Client: What stands out at this site on the target, an IPT/TIG domain-containing protein from a marine sediment metagenome?

Consultant: An aspartate set between a glutamate and a proline, offering negative charge in a site made mostly of loops. Bear in mind that the structures, and whether each change helps or hurts binding, come from computation, with no measurement to confirm them.

Client: These are the sequences, and the binder is a nanobody.

Target, possibly a single domain of the protein: MGVKIGELTIALNGSNSSAISGRTLRTLSSIMIVAPAALDGTVTVQVPDGIGSSPTWVNLTRPSGSAAGHVDVTIGSSKAIILDSVPAHGLRVSSAASEDPAKVFPIFGEEKAHQ

Starting binder: QVQLQESGGGLVQAGGSLTLSCAVSGLISTIKAYGWFRQAPGKEREFVAAIRSRSGITYYTDSVKGRFTISRDNAKNTVFLQMNSLKPEDTAVYYCAAAKIVKKDNSFYPEDFDYWGQGTQVTVSS

A model of the two together, with the target as the first chain:
Amino acid sequence: MGVKIGELTIALNGSNSSAISGRTLRTLSSIMIVAPAALDGTVTVQVPDGIGSSPTWVNLTRPSGSAAGHVDVTIGSSKAIILDSVPAHGLRVSSAASEDPAKVFPIFGEEKAHQ
Amino acid sequence: QVQLQESGGGLVQAGGSLTLSCAVSGLISTIKAYGWFRQAPGKEREFVAAIRSRSGITYYTDSVKGRFTISRDNAKNTVFLQMNSLKPEDTAVYYCAAAKIVKKDNSFYPEDFDYWGQGTQVTVSS
Repeated sequence: MGVKIGELTIALNGSNSSAISGRTLRTLSSIMIVAPAALDGTVTVQVPDGIGSSPTWVNLTRPSGSAAGHVDVTIGSSKAIILDSVPAHGLRVSSAASEDPAKVFPIFGEEKAHQ
Repeated sequence: QVQLQESGGGLVQAGGSLTLSCAVSGLISTIKAYGWFRQAPGKEREFVAAIRSRSGITYYTDSVKGRFTISRDNAKNTVFLQMNSLKPEDTAVYYCAAAKIVKKDNSFYPEDFDYWGQGTQVTVSS
């Protein structure tokens, strides 16, 4: 179980959260994102498409249960997701809807081994 | 199921005021926003105003800002449109509508609304 390292917030009337910096992410071997109750839209996990100050954000995917497909990584209301391969450059969550009220996603991380 | 019934339309002189009401019934807990749309003869139905059901945040088309006010009563059964400083250009059938979701860009088009009333005529004379 890691320690709480912060929160991602989708502001009232918004759809995209703040981002976790690459600097923070590179200290972690894993990260857990916890969704609040009553999300209005489907929430995806997003990563930047490159290095820079204003990247385009793209959906993180995972292999599907079918043989060849990939599906977006999503987080359901009152659910958590664990990433064992931590993105190195940034991370945020994005809702398909305009959220009301604001939605807060607590974040927990395991620090990389010290050696 | 959500049912919407507008009332309060009529004939009014330019510069006058009118209050439209929309009685809402059914499974209203599923509704994220209520809106008013209007349709003038020969034109497409256009957005006028919307109100979020939980937070009460309001949205207006530019041509009605400062003149129209959307609101809900404390019982949450009725949506209102207060129309002041009416102009002949405001002449239209006004429709109440309800949406189960608000799009991420906070835009309001007729296709985004799931339930509609029958409409009430507002005519503004010179």

How do they meet?

Consultant: Numbering sequentially along each chain, that aspartate is the target's Asp100. The binder's CDR2 loop faces it and the target's Leu12 and Asn13. CDR3 lies along the target's Ser15, Ala97 and Ser98, while Lys32 in CDR1 forms a salt bridge with the target's Asp40. Each step alters the binder and is compared with the reference, the best design so far.

Client: What would you expect I57V and K104R together to do to binding strength?

Consultant: Probably strengthen it. In CDR3, Lys104 rests against the target's Ser15 and Ala97. Arginine keeps those contacts, adds Ala96, and hydrogen-bonds to Asn16, Ser94 and the backbone of Ser95. In CDR2, Val57 only grazes the target's Leu12, where isoleucine fitted snugly. The binder's Arg52 also gains a salt bridge to Asp40. Arginine's broad donor group is a plausible cause, though the substitutions arrive together. Both enter the reference.

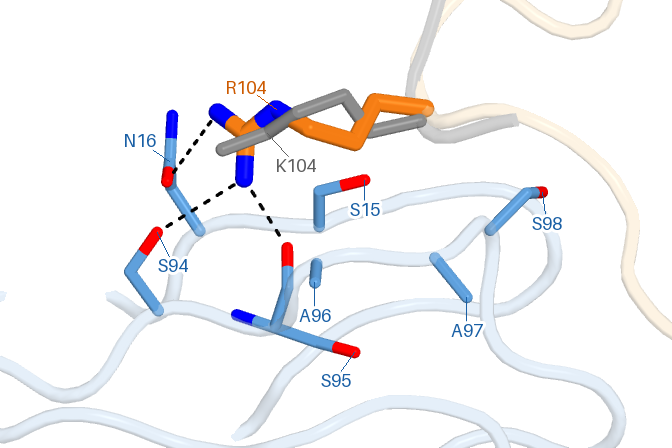
K104R near the target's Asn16, Ser94 and Ser95, with the old side chain gray, the new one orange and target residues blue. Throughout, dashed lines are the polar contacts of just the one model drawn; some don't hold up in repeat predictions, and the text doesn't count them.

Client: Does S55Y weaken or strengthen the association?

Consultant: It is predicted to weaken it greatly. Ser55 in CDR2 hydrogen-bonds to the target's Asp100 through both side chain and backbone. Tyrosine still touches Leu12 but loses those bonds, and the binder's Arg52 loses its bridge to Asp40. The ring is probably too bulky here, so serine stays.

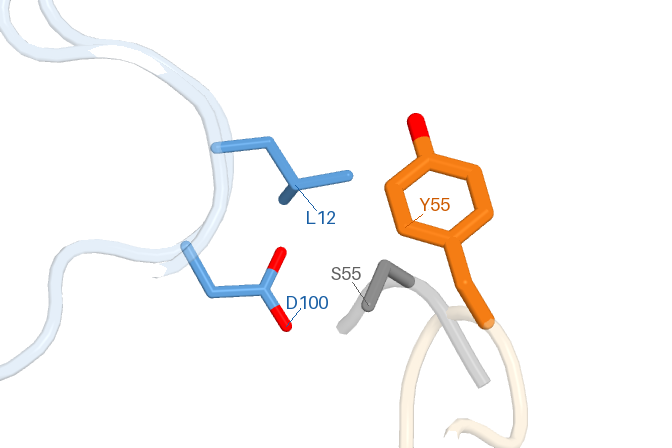
S55Y beside the target's Leu12 and Asp100.

Client: What does R52H do to affinity?

Consultant: It lowers predicted affinity sharply. Arg52 in CDR2 forms salt bridges with the target's Asp40 and Asp100 and hydrogen-bonds to Asn13 and Ser98. Histidine, shorter and mostly uncharged, holds only Asn13, and the binder's Ser55 lets go of Asp100 too. Arginine seems to organize this patch, and it remains.

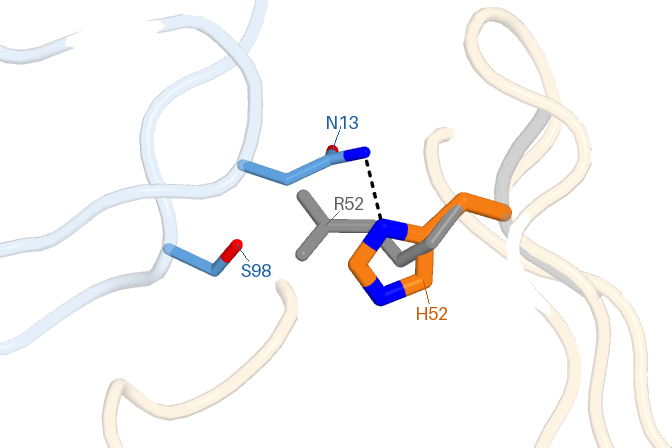
R52H near the target's Asn13 and Ser98, with the old binder laid onto the new pose.

Client: Does R104N give better affinity than the reference?

Consultant: No, poorer predicted affinity. Asparagine still lies against the target's Ser15, Ala96 and Ala97 and bonds to the backbone there, but arginine's hydrogen bonds to Asn16 and Ser94 disappear. It is probably too short to reach them. The reference keeps Arg104.

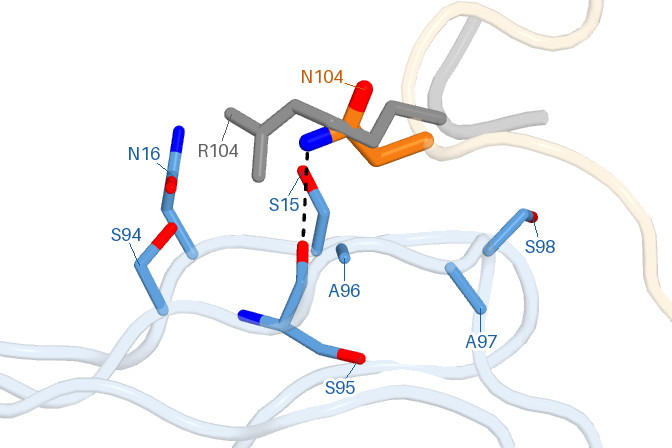
R104N among the target's Ser15, Asn16 and Ser94 to Ser98.

Client: Is the S55P version a better binder than the reference?

Consultant: No, it is modelled as a poorer one. Proline has neither a hydroxyl nor a backbone NH, so serine's bonds to the target's Asp100 go, leaving faint contact with Leu12 and Asn13. Since tyrosine loses those bonds too, they probably matter, and Ser55 is retained.

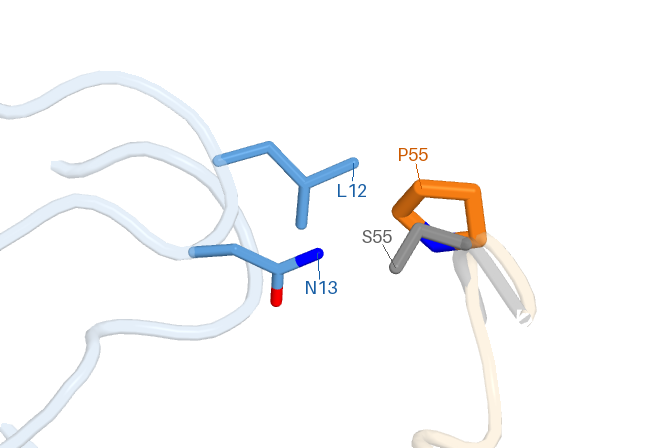
S55P near the target's Leu12 and Asn13, with the old binder laid onto the new pose.

Client: How would binding shift with R54K and V102G?

Consultant: It would likely weaken a great deal. In the reference, Arg54 in CDR2 leans on the target's Asp100, and Val102 in CDR3 rests against Ser98, backbone bonded to backbone. The variant has no reliable placement on the target, so its contacts cannot be read. Glycine may loosen CDR3, but neither substitution can be singled out, and neither is kept.

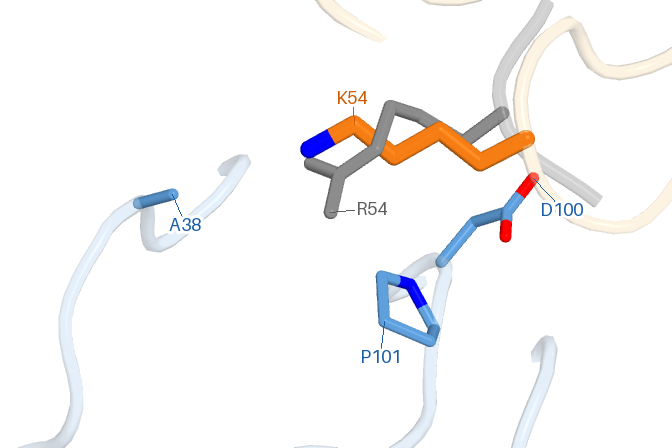
R54K near the target's Ala38, Asp100 and Pro101.

Client: What do you expect from V57I with A99P?

Consultant: Probably weaker binding. Isoleucine restores the close contact with the target's Leu12 that valine lacks. The binder's position 99, in CDR3, has no lasting target contact as alanine or proline. The contacts don't explain the loss, though proline might distort the loop. The reference is unchanged.

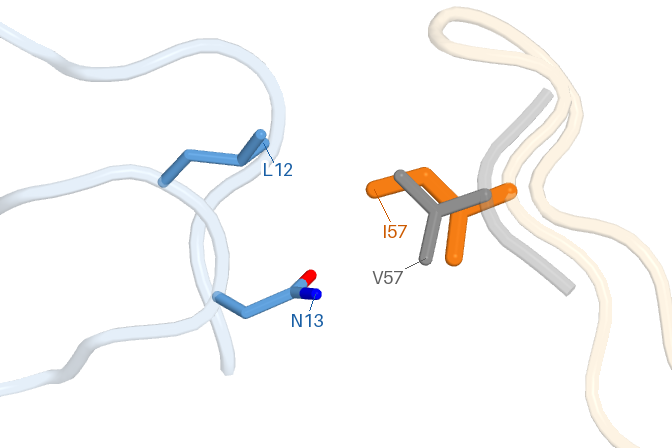
V57I beside the target's Leu12 and Asn13.

Client: Does R54V weaken or strengthen the association?

Consultant: It strengthens it, by prediction. Arg54 lies against the target's Asp100 without a salt bridge in the reference, whereas Val54 hydrogen-bonds to it through the backbone. The main chain may matter more here than a positive charge. Val54 joins the reference.

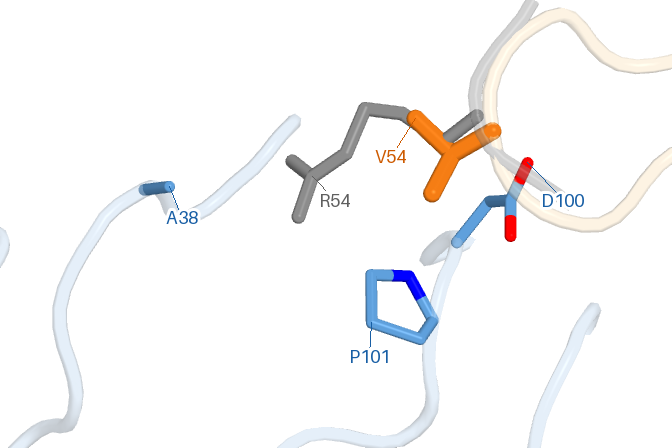
R54V near the target's Ala38, Asp100 and Pro101.

Client: What does R52G do to affinity?

Consultant: Computed affinity falls steeply. Glycine removes the side chain linking the target's Asp40, Asp100, Asn13 and Ser98, and the binder no longer settles into a trustworthy position. That suggests Arg52 is an anchor, and it stays.

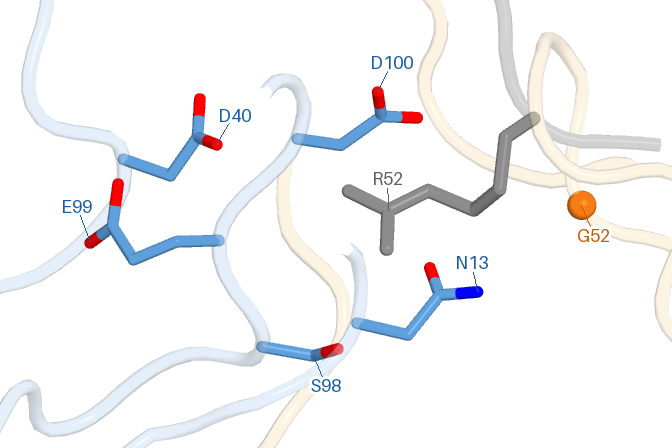
R52G facing the target's Asn13, Asp40, Ser98 and Asp100.

Client: With Val54 in place, does R104N give better affinity than the reference?

Consultant: No, predicted affinity is poorer again. Asparagine touches the target's Ser15, Ala96 and Ala97, but this time arginine's bond to the Ser95 backbone goes along with those to Asn16 and Ser94. Covering the surface is apparently not enough, so Arg104 remains.

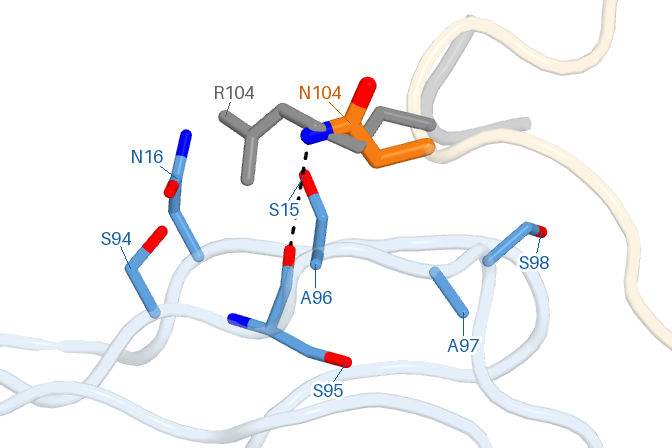
R104N beside the target's Ser15, Asn16 and Ser94 to Ser98.

Client: Is the version with V54R and N106F a better binder?

Consultant: No, it is expected to be far poorer. Arg54 touches the target's Pro101 but gives up valine's backbone bond to Asp100. In CDR3, Asn106 hydrogen-bonds to the target's Ser98 and Asn13 backbone, while phenylalanine can only lie against those residues. The binder's Ile101 also leaves Ala97. Arginine already fares worse than valine at 54, and the lost asparagine bonds probably add to the cost. Both are dropped.

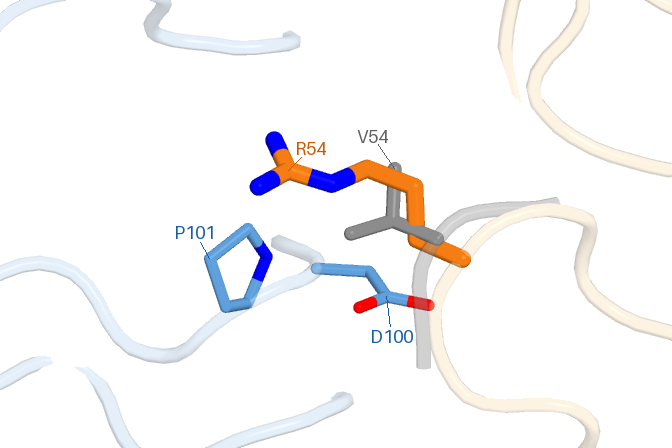
V54R beside the target's Asp100 and Pro101.

Client: How would binding shift with V54M?

Consultant: It would probably not shift. Methionine keeps the backbone bond to the target's Asp100 and adds contact with Asp100 and Pro101, to no clear benefit. This fits the idea that the backbone bond counts for more than side-chain size. The reference keeps valine.

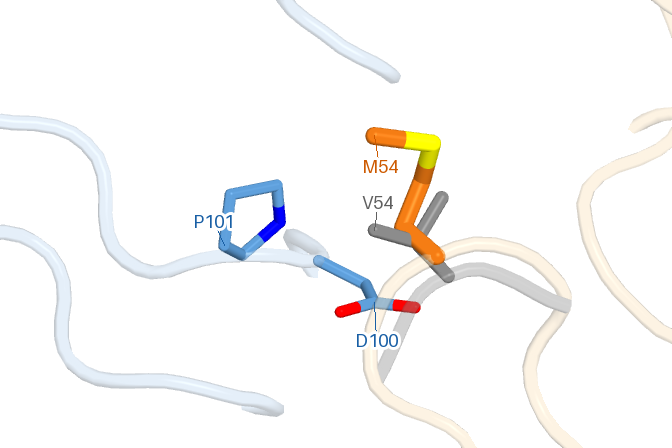
V54M next to the target's Asp100 and Pro101.

Client: What would Y59W do to binding strength, if anything?

Consultant: Probably strengthen it. Tyr59, by CDR2, hydrogen-bonds to the target's Asn13, while tryptophan lies against that residue instead. A broad ring covering the asparagine may be worth more than a hydrogen bond that water could also supply. Trp59 goes into the reference.

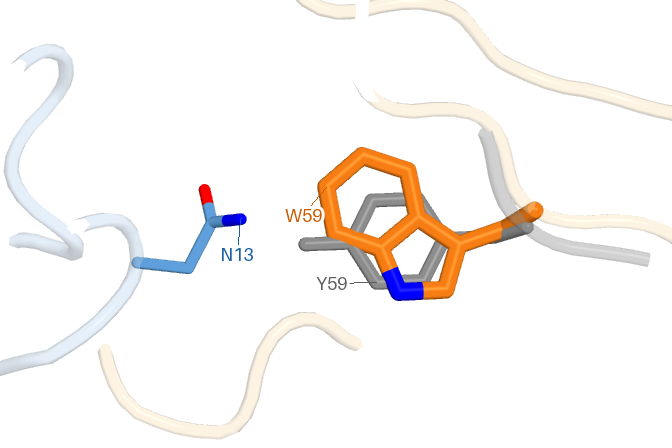
Y59W beside the target's Asn13.

Client: Do I101H and R104L together weaken or strengthen the association?

Consultant: They are predicted to weaken it greatly. Histidine at 101 in CDR3 touches the target's Ala97, as isoleucine does. Leu104 keeps Ala96 and Ala97 but loses Ser15 and the bonds to Asn16, Ser94 and Ser95. A nonpolar side chain probably suits that polar patch badly, although histidine may share the blame. Neither carries forward.

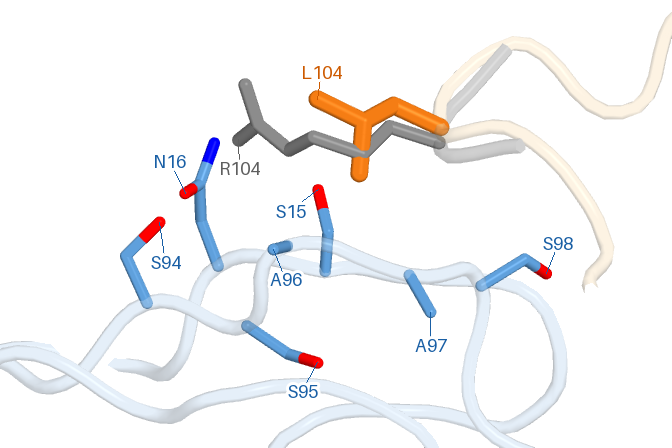
R104L among the target's Ser15, Asn16 and Ser94 to Ser98.

Client: What does R52K do to affinity?

Consultant: It lowers the predicted affinity. Lysine still hydrogen-bonds to the target's Asn13 and Ser98, but the salt bridges to Asp40 and Asp100 vanish, as does the backbone bond from the binder's Val54. Charge alone seems insufficient, because arginine's flat, forked tip can engage more partners at once. Arg52 stays.

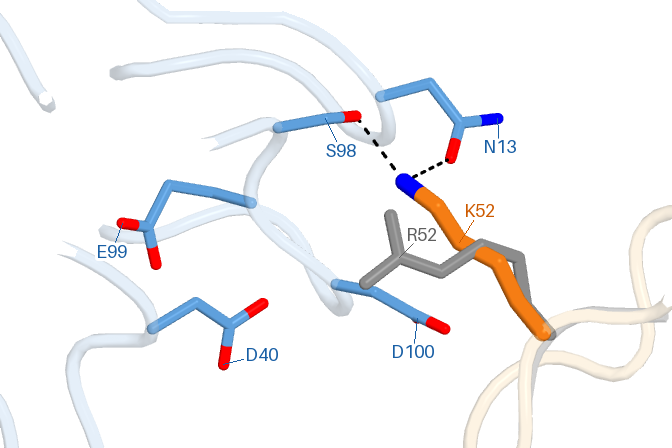
R52K facing the target's Asn13, Asp40, Ser98 and Asp100.

Client: Does V57A give better affinity than the reference?

Consultant: No, about equal predicted affinity. Valine only brushes the target's Leu12 and Asn13, and alanine just brushes Asn13, so there seems little to lose. Val57 remains.

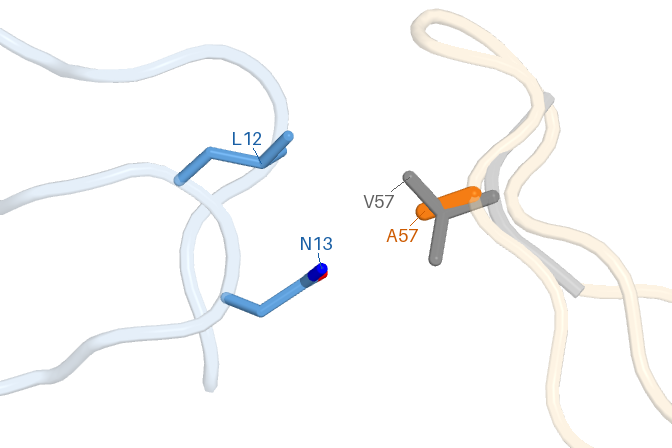
V57A near the target's Leu12 and Asn13.

Client: Is the V102I version a better binder?

Consultant: No, it is computed to be poorer. Isoleucine keeps both valine's backbone bond and its close contact with the target's Ser98, so the contacts leave the loss unexplained. The reference keeps Val102.

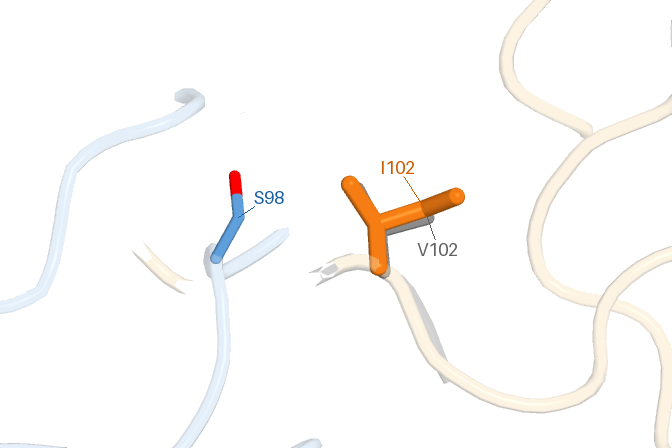
V102I beside the target's Ser98.

Client: Which design is best overall?

Consultant: The one carrying R54V, I57V, Y59W and K104R. It is predicted to bind far better than the start, with a confidently modelled interface.

Final binder: QVQLQESGGGLVQAGGSLTLSCAVSGLISTIKAYGWFRQAPGKEREFVAAIRSVSGVTWYTDSVKGRFTISRDNAKNTVFLQMNSLKPEDTAVYYCAAAKIVKRDNSFYPEDFDYWGQGTQVTVSS

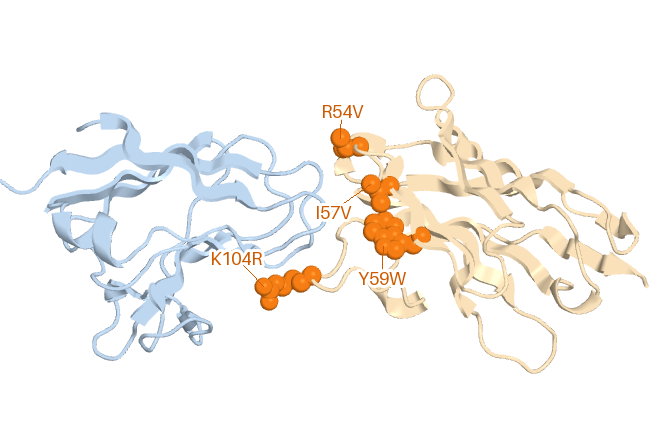
The whole final complex, with the target pale blue, the binder pale orange and the side chains that differ from the start as orange spheres.

Client: So what does this target want from a binder?

Consultant: The predictions favor arginine at two binder positions: 52, bridging the target's Asp40 and Asp100 while bonding to Asn13 and Ser98, and 104, reaching Asn16, Ser94 and Ser95. Around the target's Asp100 they favor a small hydrogen-bonding serine at 55 and an uncharged valine or methionine at 54, whose backbone joins in. Tryptophan at 59 covers Asn13, while 57 accepts valine or alanine. The best design also retains Lys32 against Asp40, Ile101 against Ala97, and Val102 and Asn106 bonded to Ser98.

They disfavor shorter side chains at 52 or 104, even lysine, at least at 52, along with tyrosine or proline at 55, arginine at 54 and isoleucine at 102. Glycine at 102, proline at the binder's 99 and phenylalanine at 106 also look risky, though each appears only alongside another substitution.